User: How does a binder grip a mostly helical surface where charges of both signs lie among hydrophobic side chains? My target is a DUF2384 domain-containing protein, and my binder is a nanobody.

Target: MDDMVTTDRLAAMSSAEAQSLVDRLVAGRPVLAQALSVMPIQSPHMRYQWLVTSDTVIPGDITPLEAADRHDPTLDEVIVDLARGHGAD

Starting nanobody: QVQLQESGGGLVQPGGSLRLSCAASGSTISDDAMGWYRQDPGKGRELVALISPTGDLRYAGSVKGRFTISRDNAKNTVYLEMSSLKPEDTAVYYCNADVLTRRGIIEEFWGQGTQVTVSS

Predicted structure:
């Protein structure tokens, strides 16, 4: 079974689609809602990329999304601090 | 793991109607891109109808006005209502989903296909 016809749709994500993905990933993860509330970057595409990109500052070199799912208050503080600096540099 | 199960195919006379169903299991599909594709033997798959993640509907020109895609979130199911069927609509119809995983990765899933045959 071939997957070819959907690849262009995934690569050409619109701002509305990116915002929908961000909202869905943040839902049920209050620490990520908090992180995004303090993040300087507002672009939904950049926010989606932040959520799914690993970062060495986070113990374990995991994504903010994975860190939130650990339900670890120390990791929660790390990802909120990381978000606060994202786009401030 | 997401699984998609099509049903509702069969043999129908020209001018007839069919309703295809695609039931999803393993994940809720209410906000995922879902679609129907069809394929003749030896050819590539052709998009028939699509519901985007934001709820926008798209149709192949050859089926506009005759086919309707819809989603029933309570049943985790996508439908294709086909009317005014023509012999050229004969194909295997496949359900497709682009599903957002908990890890934020978009994964593509396909059903097994259901045969639609429009013949006198």
């Amino acid at each position: 079974m071939d997957d070819m016809v959907t690849t262009d749709r995934l690569a050409a994500m619109s701002s509305a689609e990116a915002q929908s993905l961000v909202d869905r990933l943040v839902a049920g993860r209050p620490v990520l809602a908090q992180a995004l509330s303090v993040m300087p970057i507002q672009s939904p595409h950049m926010r989606y990329q932040w959520l799914v990109t690993s970062d060495t500052v986070i113990p374990g070199d995991i994504t903010p999304l994975e860190a939130a799912d650990r339900h670890d208050p120390t990791l929660d503080e790390v990802i909120v601090d990381l978000a606060r600096g994202h786009g401030a540099d | 793991q997401v699984q998609l199960q099509e049903s509702g195919g069969g043999l129908v006379q020209p001018g007839g109607s069919l309703r295809l169903s695609c039931a999803a299991s393993g994940s809720t599909i209410s906000d995922d891109a879902m679609g129907w594709y069809r394929q003749d033997p030896g050819k590539g798959r052709e998009l028939v109808a699509l519901i985007s993640p934001t709820g926008d509907l798209r149709y192949a020109g050859s089926v506009k006005g005759r086919f309707t895609i819809s989603r029933d979130n309570a049943k985790n199911t996508v439908y294709l209502e086909m009317s005014s069927l023509k012999p050229e609509d004969t194909a295997v119809y496949y359900c497709n989903a682009d599903v957002l995983t908990r890890r934020g990765i978009i994964e593509e899933f396909w059903g097994q296909g259901t045969q639609v045959t429009v013949s006198s």

Advisor: It has to cover nonpolar patches while finding partners for the polar groups it takes out of water. Everything said here about structures and binding is computed rather than measured.

At the start, binder Asp32 in CDR1 pairs with target Arg24. In CDR3, Asp98 pairs with target Arg9 and Arg103 with target Glu66, while Leu100 rests against target Leu21, Arg24 and Leu25. Numbering is sequential along each chain, with no antibody scheme. Each trial makes substitutions in the best nanobody so far, the incumbent, and is judged against it.

User: What's the effect on binding of Asp31 to Asn, Asp32 to Asn and Asp98 to Glu together?

Advisor: Negative, as predicted, so the starting design stays. Asp31 and Asp32 engage target Arg24, and Asp98 meets target Thr6 and Arg9, but the variant cannot be placed reliably. Removing two charges and lengthening a third side chain may spoil the arginine pairings, though no single substitution can be blamed.

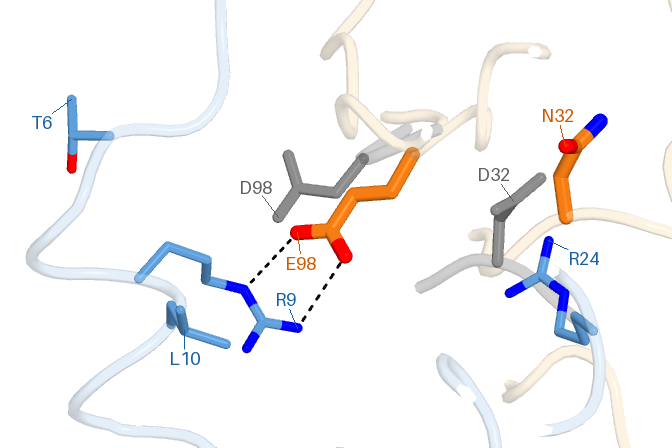
Asp98 to Glu and Asp32 to Asn, with old side chains gray, new ones orange, and target Thr6, Arg9, Leu10 and Arg24 blue. Throughout, dashed lines are the polar contacts of just the one model drawn; the discussion ignores those that don't recur across predictions.

User: Good or bad for binding: Ala33 to Asn in CDR1?

Advisor: Good, by prediction, and it becomes the incumbent. Alanine only grazes target Arg9, whereas asparagine lies against target Glu17 and hydrogen bonds to its backbone and to target Ser20. The amide seems to supply polar partners for this helix. The nanobody shifts, bringing its Leu50, Pro53 and Asp56 against target Glu17, Ser20 and Ala16 respectively, while its Thr54 leaves target Glu17.

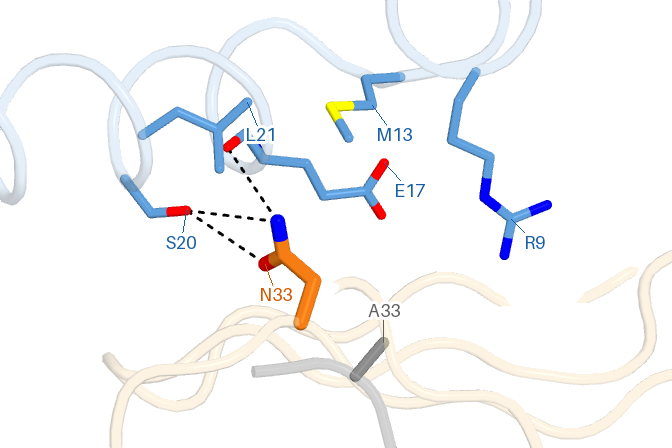
Ala33 to Asn, with target Arg9, Glu17 and Ser20.

User: Any binding penalty from Asp31 to His?

Advisor: None predicted, and no bonus either, so the incumbent stays. Both residues lean on target Arg24 and hydrogen bond to it through their backbone, which probably makes the charge here dispensable.

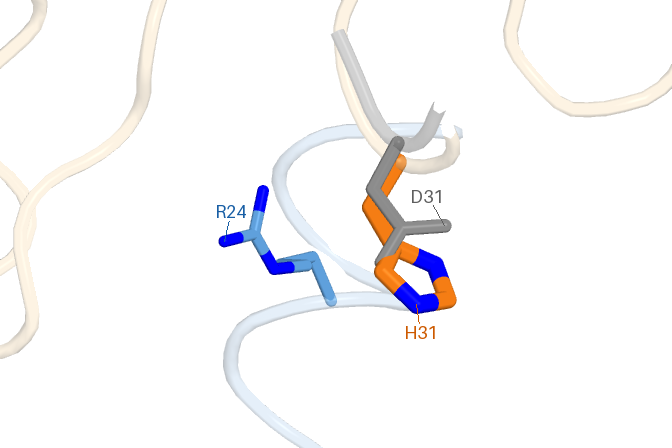
Asp31 to His beside target Arg24.

User: What's the effect of Thr54 to Ile in CDR2?

Advisor: Strongly negative in the prediction, so it is dropped. Threonine has no lasting contact with the target, and the variant has no dependable placement, so contacts leave this loss unexplained.

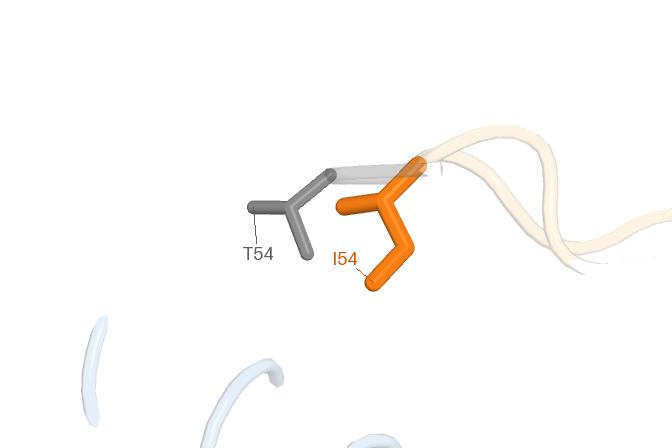
Thr54 to Ile, with no target residue close enough to draw.

User: Good or bad: Asp31 to Arg, Asp32 to Gly and Arg58 to Met?

Advisor: Very bad for predicted binding, and none is kept. In the incumbent, Asp31 and Asp32 hold target Arg24, while Arg58 in CDR2 forms a salt bridge with target Glu17 and a hydrogen bond to the backbone of target Ala12. Where the variant sits is uncertain. Removing two salt-bridge partners and putting a positive charge near target Arg24 could each contribute.

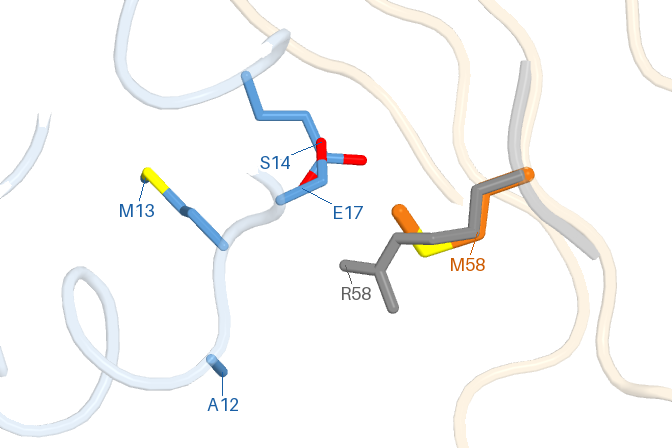
Arg58 to Met, with the variant laid onto the earlier pose near target Ala12 and Glu17.

User: Any penalty from Pro53 to Gly, Arg58 to Lys and Ile105 to Val?

Advisor: Yes, a predicted penalty, so the incumbent holds. Gly53 keeps little of proline's contact with target Ser20, and Lys58 loses both links to target Ala12 and Glu17. Val105 meets target Met4 where isoleucine brushed target Thr6 and Tyr48, and binder Asp98 ends up near the like charge of target Glu17. Lysine may lack the reach and hydrogen-bonding geometry of arginine, but this trial doesn't isolate that.

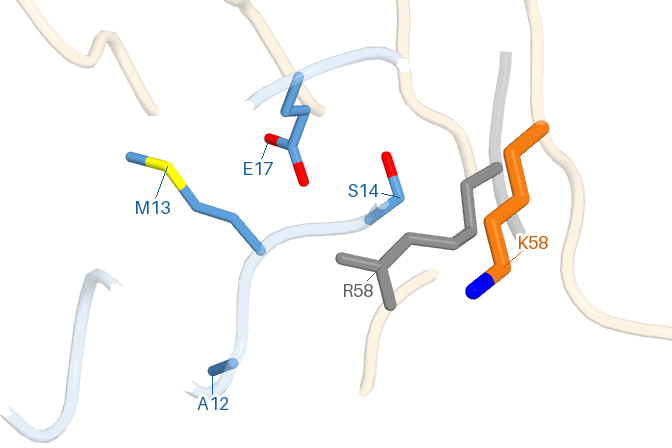
Arg58 to Lys, with target Ala12, Met13, Ser14 and Glu17.

User: What's the effect of Arg103 to Leu in CDR3?

Advisor: Neutral, as modelled, and arginine stays. The salt bridge to target Glu66 gives way to glancing contacts with target Val52, Leu65, Glu66 and Asp69, and binder Leu50 leaves target Glu17. That bridge appears dispensable in this design.

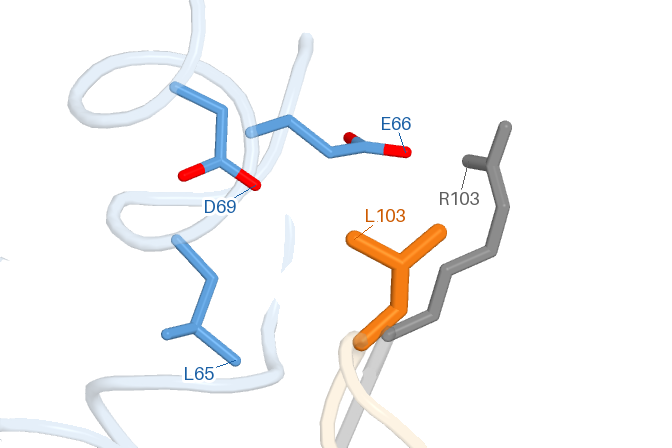
Arg103 to Leu near target Leu65, Glu66 and Asp69.

User: Good or bad: Asp31 to His with Ile105 to Leu?

Advisor: Good, in the prediction, and both enter the incumbent. His31 preserves the contacts with target Arg24. Leu105 settles against target Asp2 instead of skimming target Thr6 and Tyr48, and binder Ile106 gains contact with target Arg9. Since His31 alone is neutral, the gain probably involves leucine, whose different branching may seat CDR3 better.

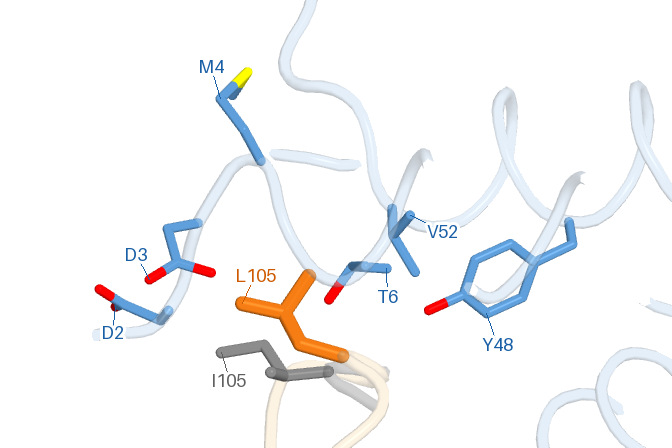
Ile105 to Leu, with target Asp2, Thr6, Tyr48 and Val52.

User: Any penalty from Arg103 to Ile?

Advisor: Yes, a large computed penalty, so it is discarded. Isoleucine gives up the bridge to target Glu66 and scarcely reaches target Val52 and Leu65. Leucine loses that bridge harmlessly in the earlier incumbent, so charge alone is a poor explanation. Isoleucine's branch next to the backbone may strain the loop.

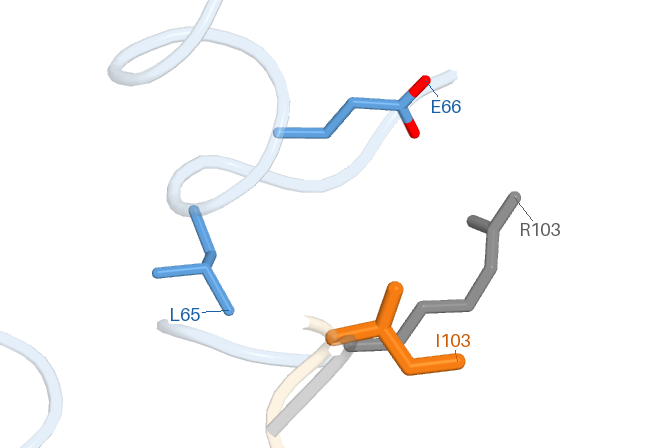
Arg103 to Ile near target Leu65 and Glu66.

User: What's the effect of Thr54 to Ile on this incumbent?

Advisor: Strongly negative for modelled binding, so threonine stays. Unlike threonine, isoleucine presses against target Ala16 and Glu17, but binder Asn33 loses its whole hold on target Glu17 and Ser20. The new packing seems to displace more valuable hydrogen bonds, even though binder Glu108 also gains contact with target Val5.

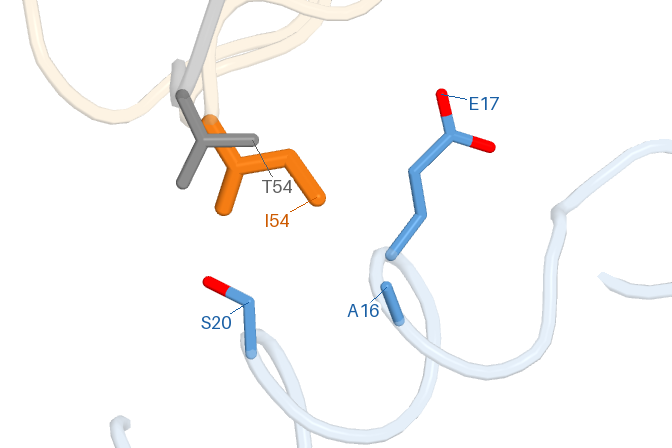
Thr54 to Ile, with the old binder laid onto the new pose beside target Ala16, Glu17 and Ser20.

User: Good or bad: Arg58 to Thr?

Advisor: Very bad, by prediction, and it is not kept. No trustworthy arrangement of the complex emerges. Short, uncharged threonine presumably cannot replace arginine's twin links to target Glu17 and the backbone of target Ala12.

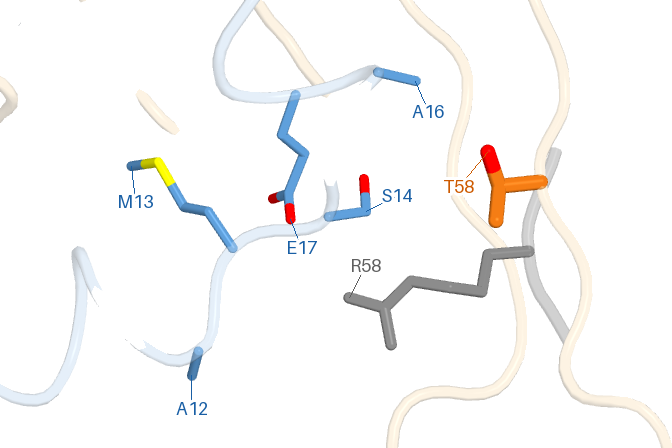
Arg58 to Thr, with target Ala12, Ser14 and Glu17.

User: Any penalty from Thr54 to Ile with Arg102 to Lys?

Advisor: Yes, a penalty is expected, and the incumbent stands. Ile54 again meets target Ala16 and Glu17 as binder Asn33 loses its contacts, and binder Asp56 now approaches the like charge of target Glu17. Lys102, like arginine, only brushes target Leu65, so the trouble probably lies around CDR2.

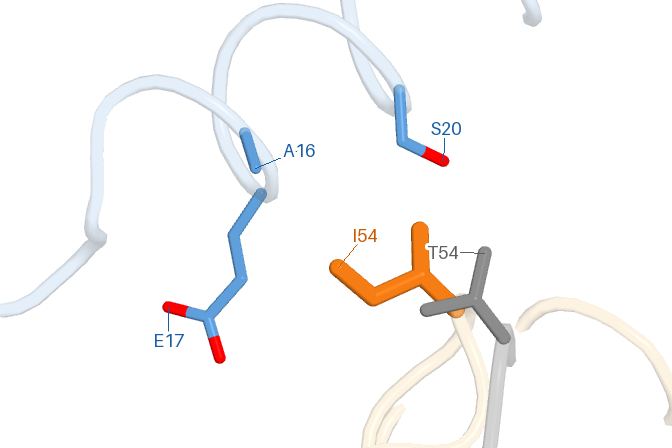
Thr54 to Ile near target Ala16, Glu17 and Ser20, with the old binder laid onto the new pose.

User: What's the effect of Pro53 to Gly, Thr54 to Ile and Arg102 to Lys together?

Advisor: Positive, as computed, and all three are carried forward. Gly53 has less contact than proline with target Ser20, but Ile54 now lies across target Ala16, Gln19 and Ser20. Binder Asn33 keeps its bonds, binder Ser52 gains target Glu17, and Lys102 still grazes target Leu65.

Only Gly53 separates this from the previous trial. Replacing rigid proline plausibly lets the loop accommodate isoleucine without dislodging Asn33.

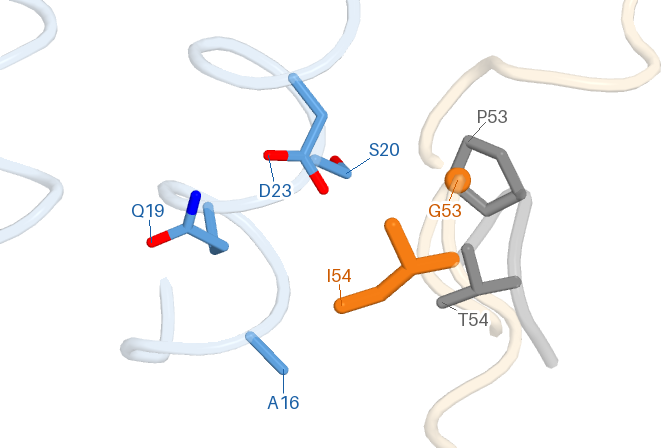
Thr54 to Ile and Pro53 to Gly, with target Ala16, Gln19, Ser20 and Asp23.

User: Good or bad: Ile54 back to Thr?

Advisor: Neither good nor bad in the prediction, so isoleucine stays. Threonine retains only a faint touch on target Ser20. The backbones of binder Gly53 and Gly104 gain hydrogen bonds to target Ser20 and Arg29 respectively, while binder Asn33 loses its bond to target Ser20 and binder Leu100 leaves target Leu21 and Leu25. These changes may cancel, and the previous gain apparently doesn't require isoleucine.

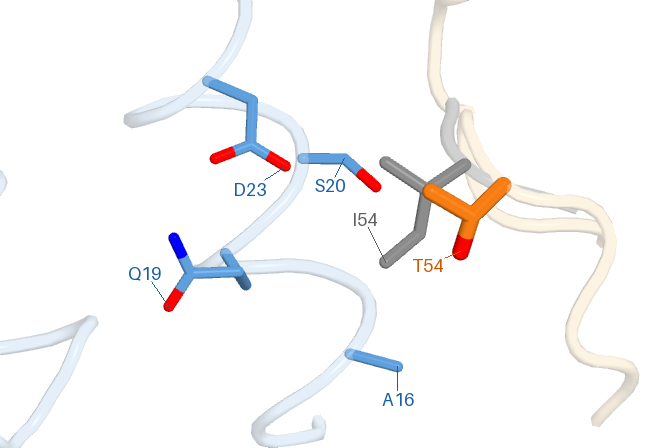
Ile54 to Thr beside target Ala16, Gln19 and Ser20.

User: Any penalty from Leu105 back to Ile?

Advisor: None expected, and no bonus either, so leucine remains. In this incumbent it only skims target Tyr48 and Val52, much as isoleucine skims target Thr6 and Tyr48. Any advantage of leucine seems to depend on the surrounding design.

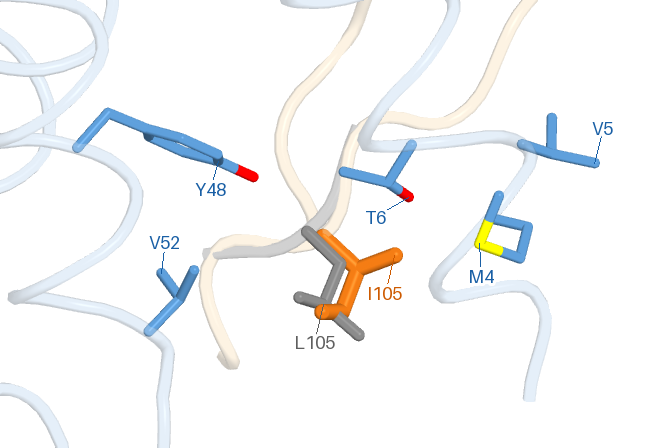
Leu105 to Ile, with target Thr6, Tyr48 and Val52.

User: What's the effect of Thr28 to Ile in CDR1?

Advisor: Positive, as predicted, making this the incumbent. Neither residue has a stable target contact. In CDR3, however, Leu105 gains packing with target Asp3, Ile106 a backbone hydrogen bond to target Thr6, and Glu108 packing with target Val5. The effect looks indirect, and the contacts don't show how it arises.

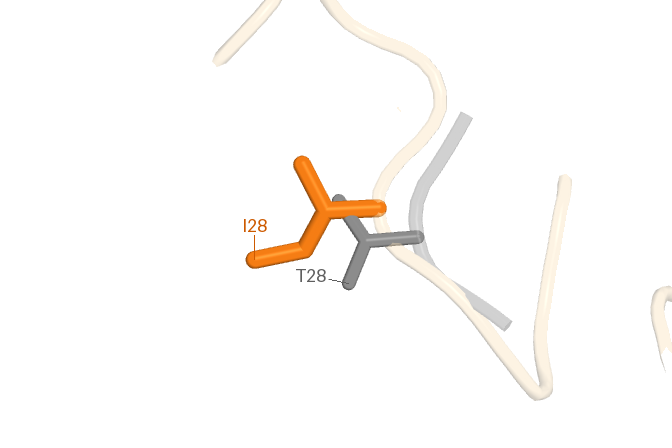
Thr28 to Ile, with no target residue near enough to draw.

User: Good or bad: Ile54 to Val, Asp98 to Gly and Ile106 to Arg?

Advisor: Very bad for computed binding, and all are dropped. The variant finds no convincing placement. Valine trims the side chain facing target Ala16, Gln19 and Ser20, and glycine removes a partner of target Arg9. Arginine puts a positive charge where Ile106 fits against target Thr6, Arg9 and Leu21. Repulsion from target Arg9 is plausible, but the three effects cannot be separated.

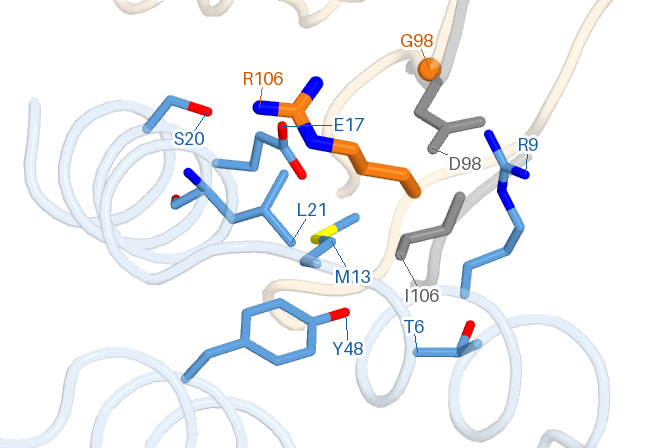
Ile106 to Arg and Asp98 to Gly, with the variant laid onto the earlier pose near target Thr6, Arg9 and Leu21.

User: Any penalty from Asp56 to Tyr in CDR2?

Advisor: Yes, a large predicted one, so aspartate stays. Both residues contact target Ala16. Binder Gly53 and Ile54 gain backbone bonds to target Ser20, but binder Leu105 leaves target Asp3, and binder Glu108 loses both target Val5 and its salt bridge to target Arg9. The bulky ring may tilt the nanobody at CDR3's expense.

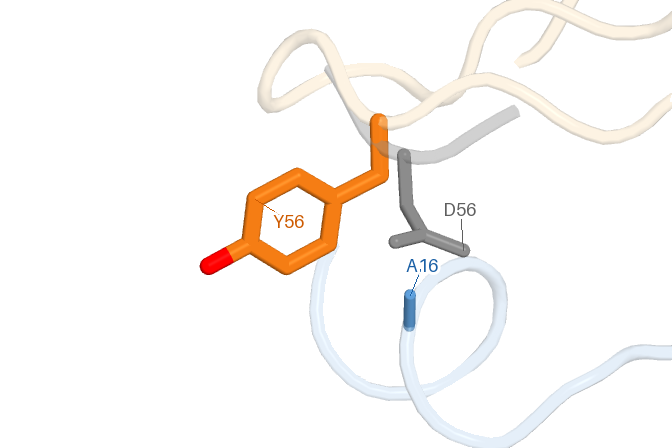
Asp56 to Tyr beside target Ala16.

User: What's the effect of Arg58 to Gln?

Advisor: Strongly negative, as modelled, and the incumbent is unchanged. Glutamine merely brushes target Ser14, losing the bonds to target Ala12 and Glu17. Binder Ile106 and Glu108 also lose packing with target Thr6 and Val5 respectively. As with threonine, polarity alone seems unable to replace arginine's long, charged side chain.

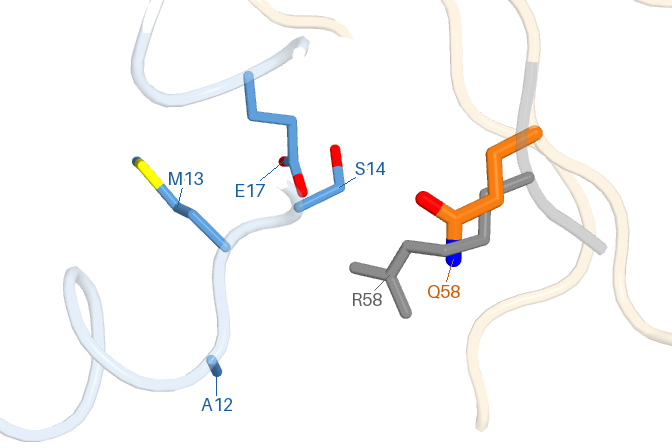
Arg58 to Gln, with target Ala12, Ser14 and Glu17.

User: Which design is best overall?

Advisor: The incumbent carrying Thr28 to Ile, Asp31 to His, Ala33 to Asn, Pro53 to Gly, Thr54 to Ile, Arg102 to Lys and Ile105 to Leu. It is predicted to bind far better than the starting design, and its interface is modelled with confidence.

Final nanobody: QVQLQESGGGLVQPGGSLRLSCAASGSIISHDNMGWYRQDPGKGRELVALISGIGDLRYAGSVKGRFTISRDNAKNTVYLEMSSLKPEDTAVYYCNADVLTKRGLIEEFWGQGTQVTVSS

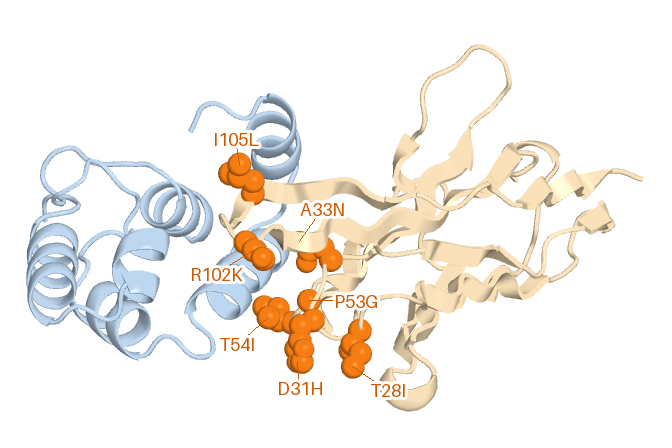
The whole final complex, with the target pale blue, the binder pale orange and side chains that differ from the start as orange spheres.

User: So what does this target want from a binder?

Advisor: The predictions favor a polar grip around target Glu17: arginine at binder position 58 to pair with its charge, and asparagine at 33 to bond with its backbone and target Ser20. The favored design also sets acids against the target's arginines, with binder Asp32 at target Arg24 and binder Asp98 and Glu108 at target Arg9. Hydrophobic binder Leu100 and Ile106 cover the patch around target Leu21. None of those acidic or hydrophobic positions is tested alone.

On the binder, position 31 accepts aspartate or histidine, and 105 leucine or isoleucine. Isoleucine is favored at 28, apparently indirectly, but suits 54 only alongside glycine at 53. The predictions argue against replacing Arg58, putting tyrosine at 56 or isoleucine at 103, and, less certainly, removing the acids at 32 and 98 or adding positive charge beside the target's arginines.